A single arginine on a helix of the target met both chains of the starting antibody, with two leucines against its side chain and an acidic residue from each chain at its charged tip. The target was a putative phage DNA-packaging protein from Staphylococcaceae, possibly just one domain of it, and the binder was an antibody Fv. Every structure and binding effect described here was computed, not measured.

Target sequence: MTPDDVRAINEWSKAQYDDARLNVLIEKYIGVAEAYCNHEFSEPYPEGVQLFVAKSIKQFEIEFLSGRSMGSVSYTFKDDVGLTQYLKRYRKMVW

Starting design: VH: QVQLQQSGAELMKPGASVKISCKATGYTFTDYFMAWVKQRPGHGLEWIGEINPYTGVTNYNEKFKGKATFTADTSSNTAYMQLSSLTSEDSAVYYCARLEPLLRLLDYWGQGTTLTVSS VL: DIQMTQTTSSLSASLGDRVTISCRASQDIGNELNWYQQKPDGTVKLLIYYTKHLESGVPSRFSGSGSGTDYSLTISNLEQEDIATYFCQQSFSLTLTFGGGTKLEIK

Residues are numbered sequentially along each chain, not by an antibody scheme. The arginine was target Arg21, flanked by heavy Leu103 and Leu105 and paired with heavy Asp107 and light Glu55. Along the same helix, the light chain met target Val24, Glu27 and Lys28. Heavy Phe33 and Pro101 rested on target Phe64, while CDR-L3 reached the target loop around Gly71 and Tyr75. Each variant was built on the best design so far, called the working design, and compared with it.

With heavy L103Y and R104K, the antibody was predicted to bind far more loosely than the starting design. Heavy Leu103 had nestled among target Arg21, Val24 and Leu25, whereas heavy Arg104 had no stable contact. The variant could not be placed reliably on the target. Tyrosine may have been too bulky for the leucine's niche, but the two substitutions were not separated.

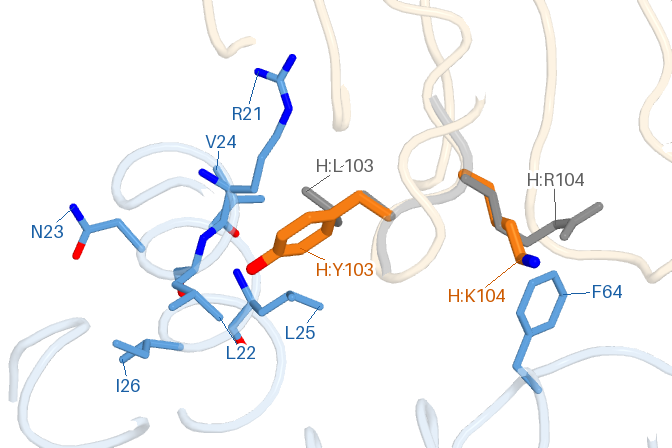
Heavy L103Y and R104K are laid onto the earlier pose near target Arg21, Val24, Leu25 and Phe64, with old side chains gray, new ones orange and target residues blue. Here and below, any dashes link polar atoms that lie close in one sampled model; some don't hold up in repeat predictions, and the text doesn't count them.

The variant bearing heavy V57T and R104Y was predicted to stick far worse than the working design. Heavy Val57, in CDR-H2, had lain against target Gly67, and threonine puts a hydroxyl where valine has a methyl. Since the modelled complex was unreliable, the loss could not be traced to either substitution.

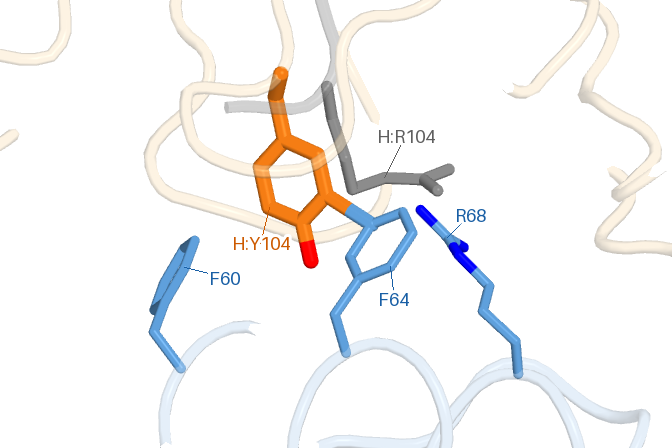
Heavy R104Y is shown with target Phe60, Phe64 and Arg68.

The computed affinity conferred by heavy V57L and light Y50R fell far below that of the working design. Light Tyr50, in CDR-L2, had covered target Val24 and Lys28. Arginine would remove that ring and bring a positive charge near the lysine, a plausible penalty. However, the variant's placement was uncertain, and the larger side chain beside target Gly67 could also have mattered.

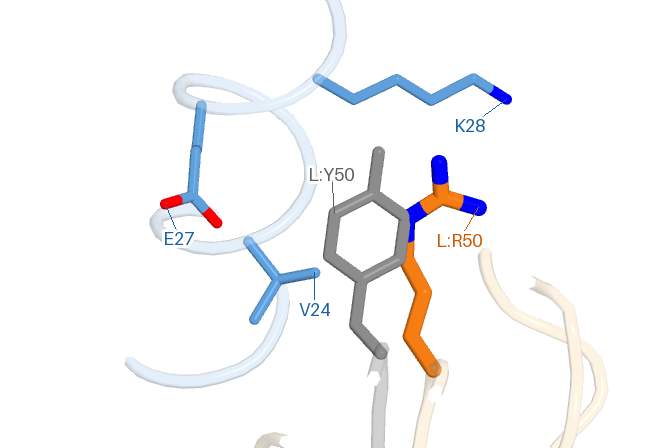
Light Y50R is shown with target Val24, Glu27 and Lys28.

Swapping in heavy E100D and R104Y gave a weaker predicted binder. Heavy Glu100 had only grazed target Arg21, but the aspartate formed a salt bridge with it, and the new tyrosine reached target Phe64. Meanwhile, packing was lost between heavy Val57 and target Gly67, heavy Leu102 and target Glu61, and light Tyr50 and target Lys28. The local gains apparently came at a greater cost elsewhere.

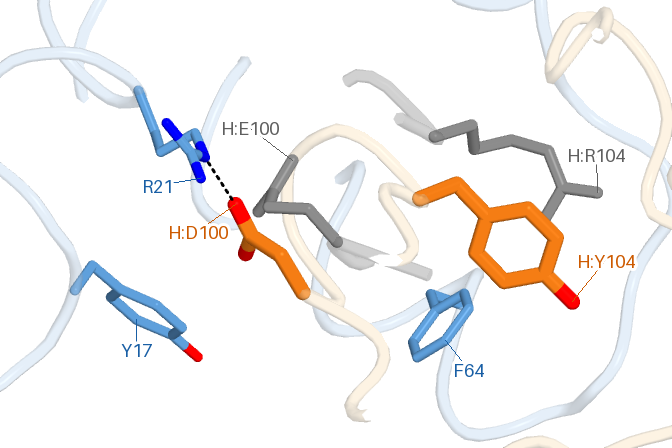
Heavy E100D and R104Y are shown with target Tyr17, Arg21 and Phe64.

With heavy P101Y, the antibody was predicted to bind much like the working design. Proline at this CDR-H3 position had touched only target Phe64. Tyrosine added packing against target Tyr17 and Leu65 and a hydrogen bond to Tyr17, while light Phe92 gained contact with target Tyr75. The extra contacts brought no clear benefit, so the starting design was retained.

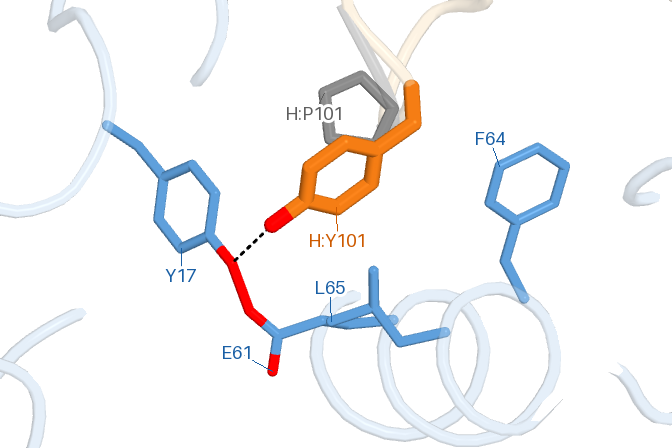
Heavy P101Y is shown with target Tyr17, Glu61, Phe64 and Leu65.

The variant bearing heavy F33I and L103I was expected to hold the target less well than the working design. Heavy Ile33 still met target Phe64, and heavy Ile103 still met target Arg21, Val24 and Leu25, but heavy Leu102 lost target Glu61. Isoleucine branches close to the backbone, so it may have fitted one or both sites less comfortably despite keeping the same partners.

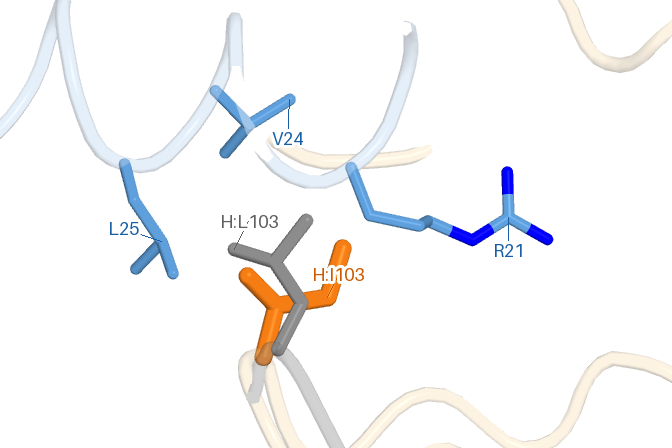
Heavy L103I is shown with target Arg21, Val24 and Leu25.

The predicted affinity conferred by heavy F33L and light G30R exceeded that of the working design. In CDR-H1, leucine kept the contact with target Phe64. In CDR-L1, arginine lay against target Tyr75 where glycine had made no lasting contact, and light Phe92 also engaged that ring. Arginine's long chain and flat tip suit aromatic surfaces, though neither substitution was tested alone. Both were carried forward.

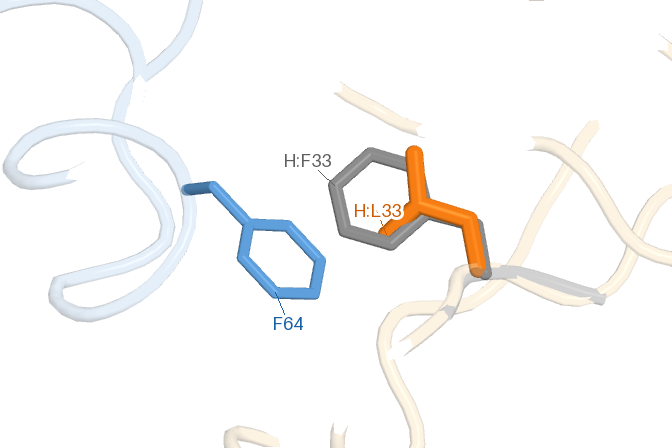
Heavy F33L is shown with target Phe64, with the old binder laid onto the new pose.

Swapping heavy P101Y into this new working design produced a stronger predicted binder. Tyrosine kept proline's contact with target Phe64, hydrogen-bonded to target Tyr17, and this time packed against target Phe60 and Glu61. Heavy Tyr54 also settled onto target Phe64 and Leu65. Perhaps the smaller residue at heavy position 33 let the rings arrange themselves better. A substitution that had been neutral in one background thus helped in another, and it joined the working design.

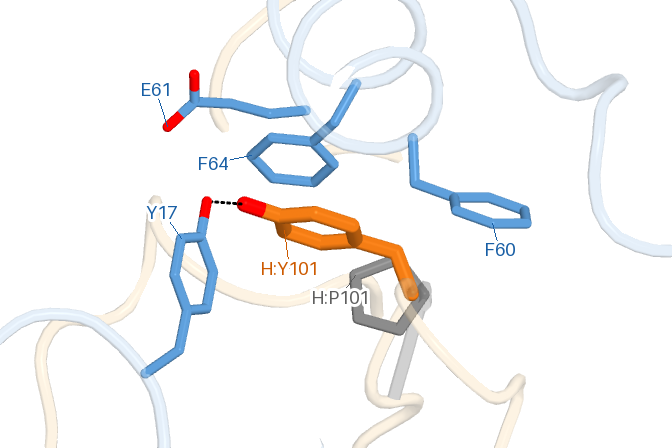
Heavy P101Y is shown with target Tyr17, Phe60, Glu61 and Phe64.

With light L33V and L94Y, predicted binding stayed about level with the working design. Neither leucine nor valine at light position 33 engaged the target. Light Leu94 had by now come to rest on target Met70, whereas the tyrosine found no consistent partner. Light Glu32 gained packing against target Lys28, possibly offsetting that loss. The pair was not kept.

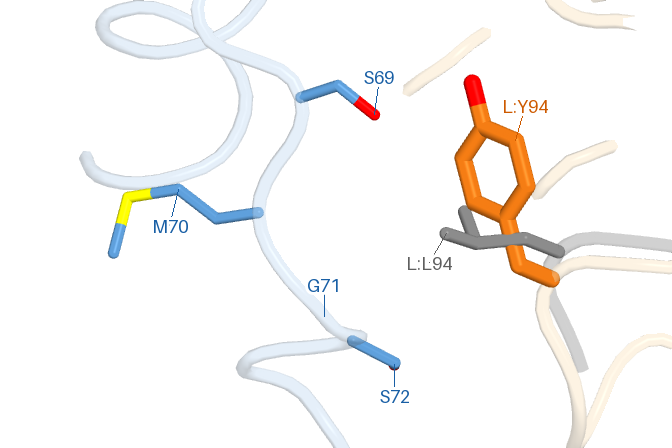
Light L94Y is shown with target Ser69, Met70, Gly71 and Ser72.

The variant bearing heavy R104Y and light L94Y was predicted to stick about as well as the working design. Heavy Tyr104 reached target Val73 where arginine had lacked a partner, and light position 94 traded target Met70 for Gly71. These contacts with the target loop seemed to add little, and the working design stood.

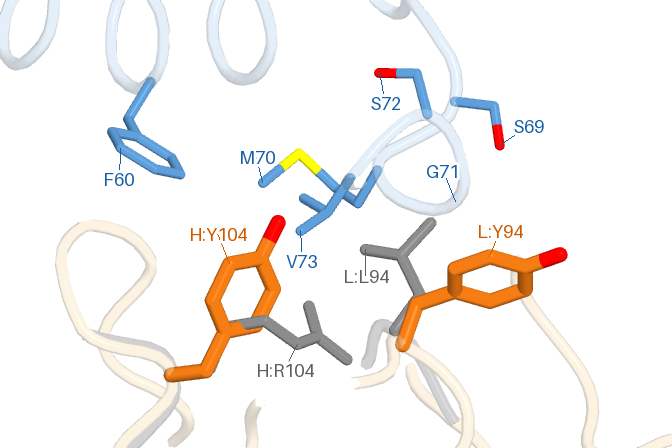
Light L94Y and heavy R104Y are shown with target Phe60, Met70, Gly71 and Val73.

The computed affinity conferred by light L94Y alone roughly equalled that of the working design. Tyrosine kept target Met70 and added target Gly71 and Tyr75. Elsewhere, heavy Asn59 hydrogen-bonded to target Ser69, light Glu32 packed against target Lys28, and light Lys52 paired with target Glu27. The tyrosine's partners had differed in each variant, suggesting that it had no single settled position. It was not adopted here.

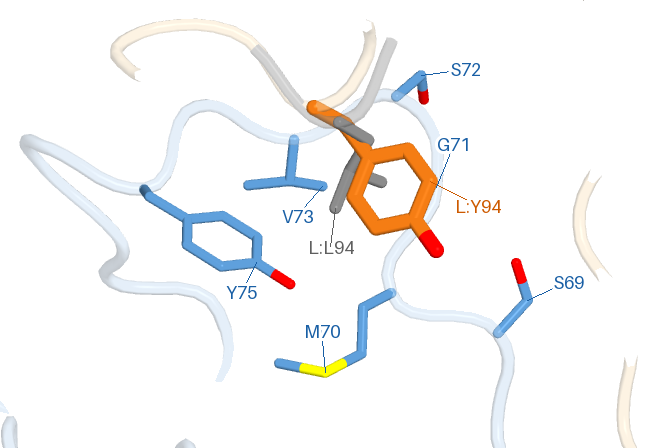
Light L94Y is shown with target Ser69, Met70, Gly71 and Tyr75.

Swapping in heavy V57L and light Y50M left a far weaker predicted binder. Leucine still touched target Gly67, methionine still touched target Val24 and Lys28, and light Lys52 gained a salt bridge to target Glu27, so the contacts did not explain the drop. Both variants that replaced light Tyr50 also carried heavy V57L, leaving open whether the flat ring, the compact valine or both were needed.

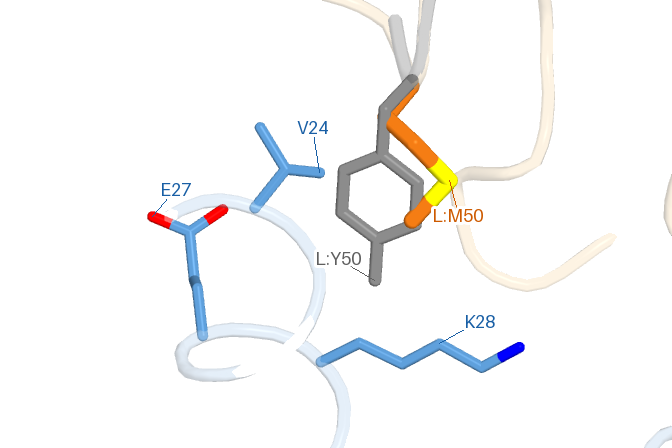
Light Y50M is shown with target Val24, Glu27 and Lys28.

With heavy L105G, the antibody was predicted to bind far more loosely. Leucine had packed against target Arg21, and glycine left nothing in its place. Light Tyr49 lost its hydrogen bond to the same arginine, and heavy Tyr54 lost target Phe64, although light Lys52 paired with target Glu27. The leucine probably helped hold the arginine among its polar partners, and glycine may also have loosened CDR-H3.

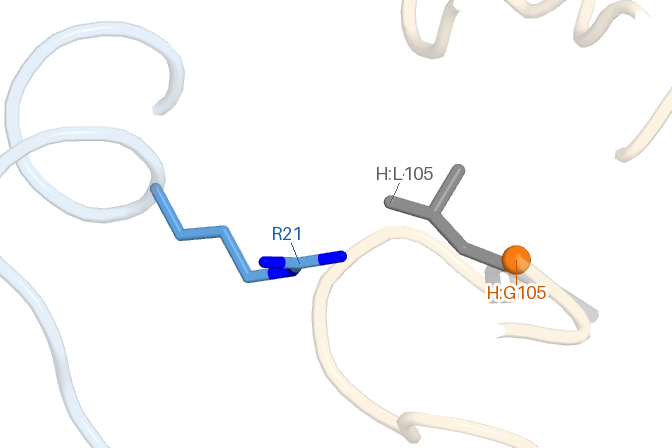
Heavy L105G is shown with target Arg21.

The variant bearing light R30N was predicted to stick far worse than the working design. Light Arg30 had touched target Tyr75 when first introduced, but had no persistent contact in the current model, and neither did asparagine. Heavy Tyr54 lost target Phe64, while heavy Arg104 and light Leu94 gained contacts with target Tyr75. This single substitution showed a preference for arginine that direct contacts could not account for.

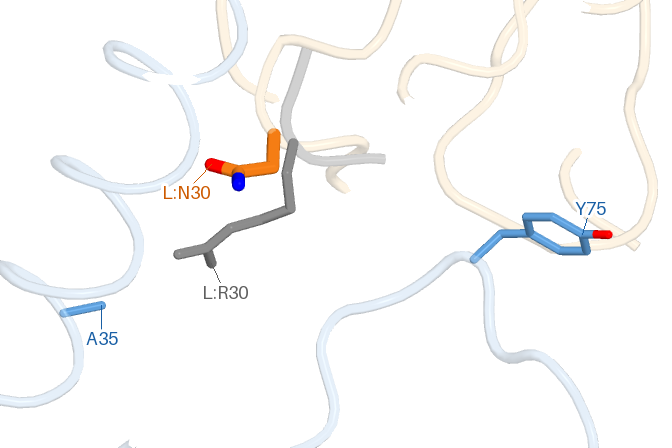
Light R30N is shown with target Ala35 and Tyr75.

The modelled affinity conferred by heavy Y101F and L102A was close to that of the working design. Phenylalanine lacked the hydroxyl that had bonded to target Tyr17, but kept target Phe60 and Phe64 and exchanged Glu61 for Glu63. Alanine retained target Leu25 and Phe60 while losing Tyr17, and light Lys52 again paired with target Glu27. Ring packing at heavy position 101 therefore seemed more important than the hydrogen bond. Neither substitution was kept.

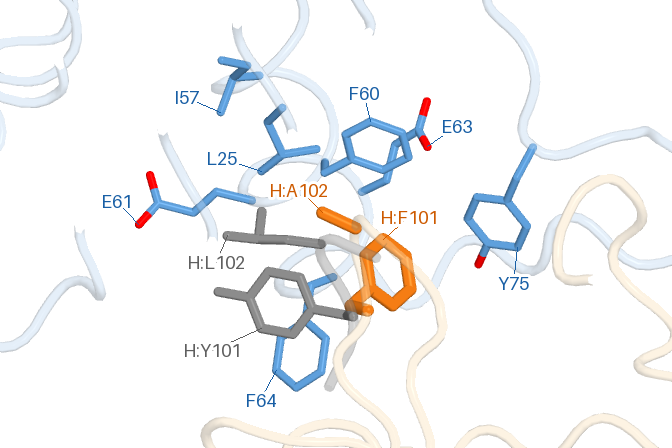
Heavy Y101F and L102A are shown with target Leu25, Phe60, Glu61, Glu63 and Phe64.

Swapping in light E32D and L94Y yielded a stronger predicted binder. Aspartate preserved the salt bridge to target Lys28 with a side chain one carbon shorter. Light position 94 moved from target Met70 to Gly71, and heavy Leu102 lost target Phe60. Because light L94Y alone had been neutral, the gain probably came from the aspartate or from the combination. A shorter acid may give up less freedom on forming the same bridge. Both substitutions entered the working design.

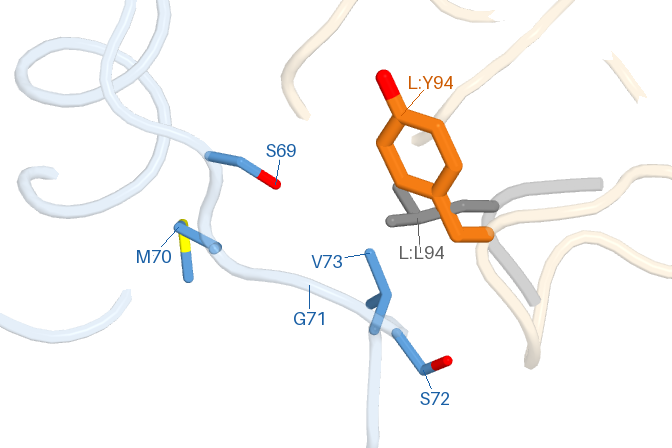
Light L94Y is shown with target Ser69, Met70, Gly71, Ser72 and Val73.

With heavy Y101W and light Y49V, the antibody was predicted to bind far more loosely than the working design. Tryptophan kept the packing against target Tyr17, Phe60, Glu61 and Phe64 but lost the hydrogen bond. Valine, in the light framework, kept target Val24 but gave up both packing and a hydrogen bond with target Arg21. Heavy Asn52 and Tyr54 also came away from target Phe64, and the latter from target Leu65. Crowding by the larger ring and poorer enclosure of the arginine were both plausible causes.

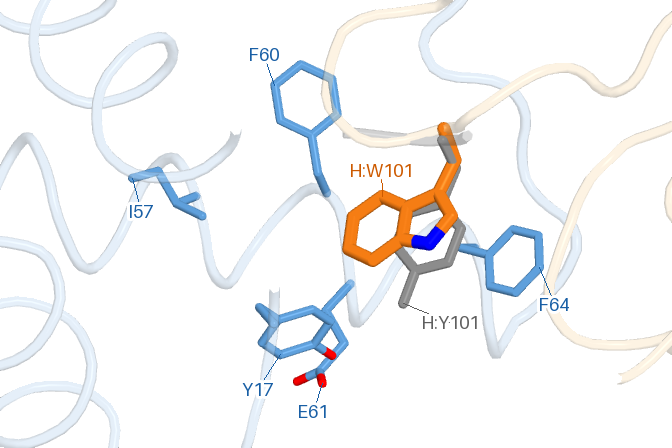
Heavy Y101W is shown with target Tyr17, Phe60, Glu61 and Phe64.

The best design overall carried heavy F33L and P101Y with light G30R, E32D and L94Y. It was predicted to bind far better than the starting antibody, and its interface was modelled with confidence.

Final design: VH: QVQLQQSGAELMKPGASVKISCKATGYTFTDYLMAWVKQRPGHGLEWIGEINPYTGVTNYNEKFKGKATFTADTSSNTAYMQLSSLTSEDSAVYYCARLEYLLRLLDYWGQGTTLTVSS VL: DIQMTQTTSSLSASLGDRVTISCRASQDIRNDLNWYQQKPDGTVKLLIYYTKHLESGVPSRFSGSGSGTDYSLTISNLEQEDIATYFCQQSFSYTLTFGGGTKLEIK

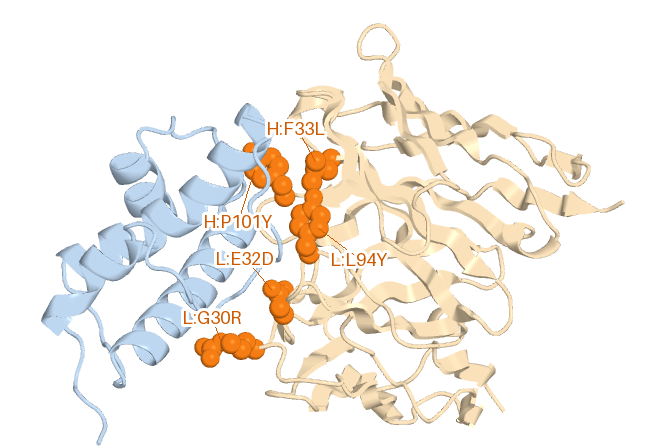
The final complex is shown with the target pale blue, the binder pale orange and the side chains that differ from the start as orange spheres.

The predictions favored a binder that enclosed target Arg21, with leucines at heavy positions 103 and 105, tyrosine at light 49, and acids at heavy 107 and light 55. Of these, only heavy Leu105 was tested alone, and the acids were never varied. Around target Phe60 and Phe64, they favored a tyrosine or phenylalanine ring at heavy 101, in a background with leucine at heavy 33 and support from heavy Tyr54. In CDR-L1, they favored arginine at light 30, near target Tyr75, and a short acid at light 32 facing target Lys28, at least alongside light Tyr94.

The computed outcomes argued against glycine at heavy 105 and asparagine at light 30. Variants that replaced heavy Val57, heavy Leu103, light Tyr49 or light Tyr50, or put tryptophan at heavy 101, also fared poorly, though always with a second substitution. Extra contacts with the target loop around Gly71 were not enough by themselves. Predicted binding was best when the packing around target Arg21 and Val24 stayed intact and a ring of moderate size met the target's aromatic patch.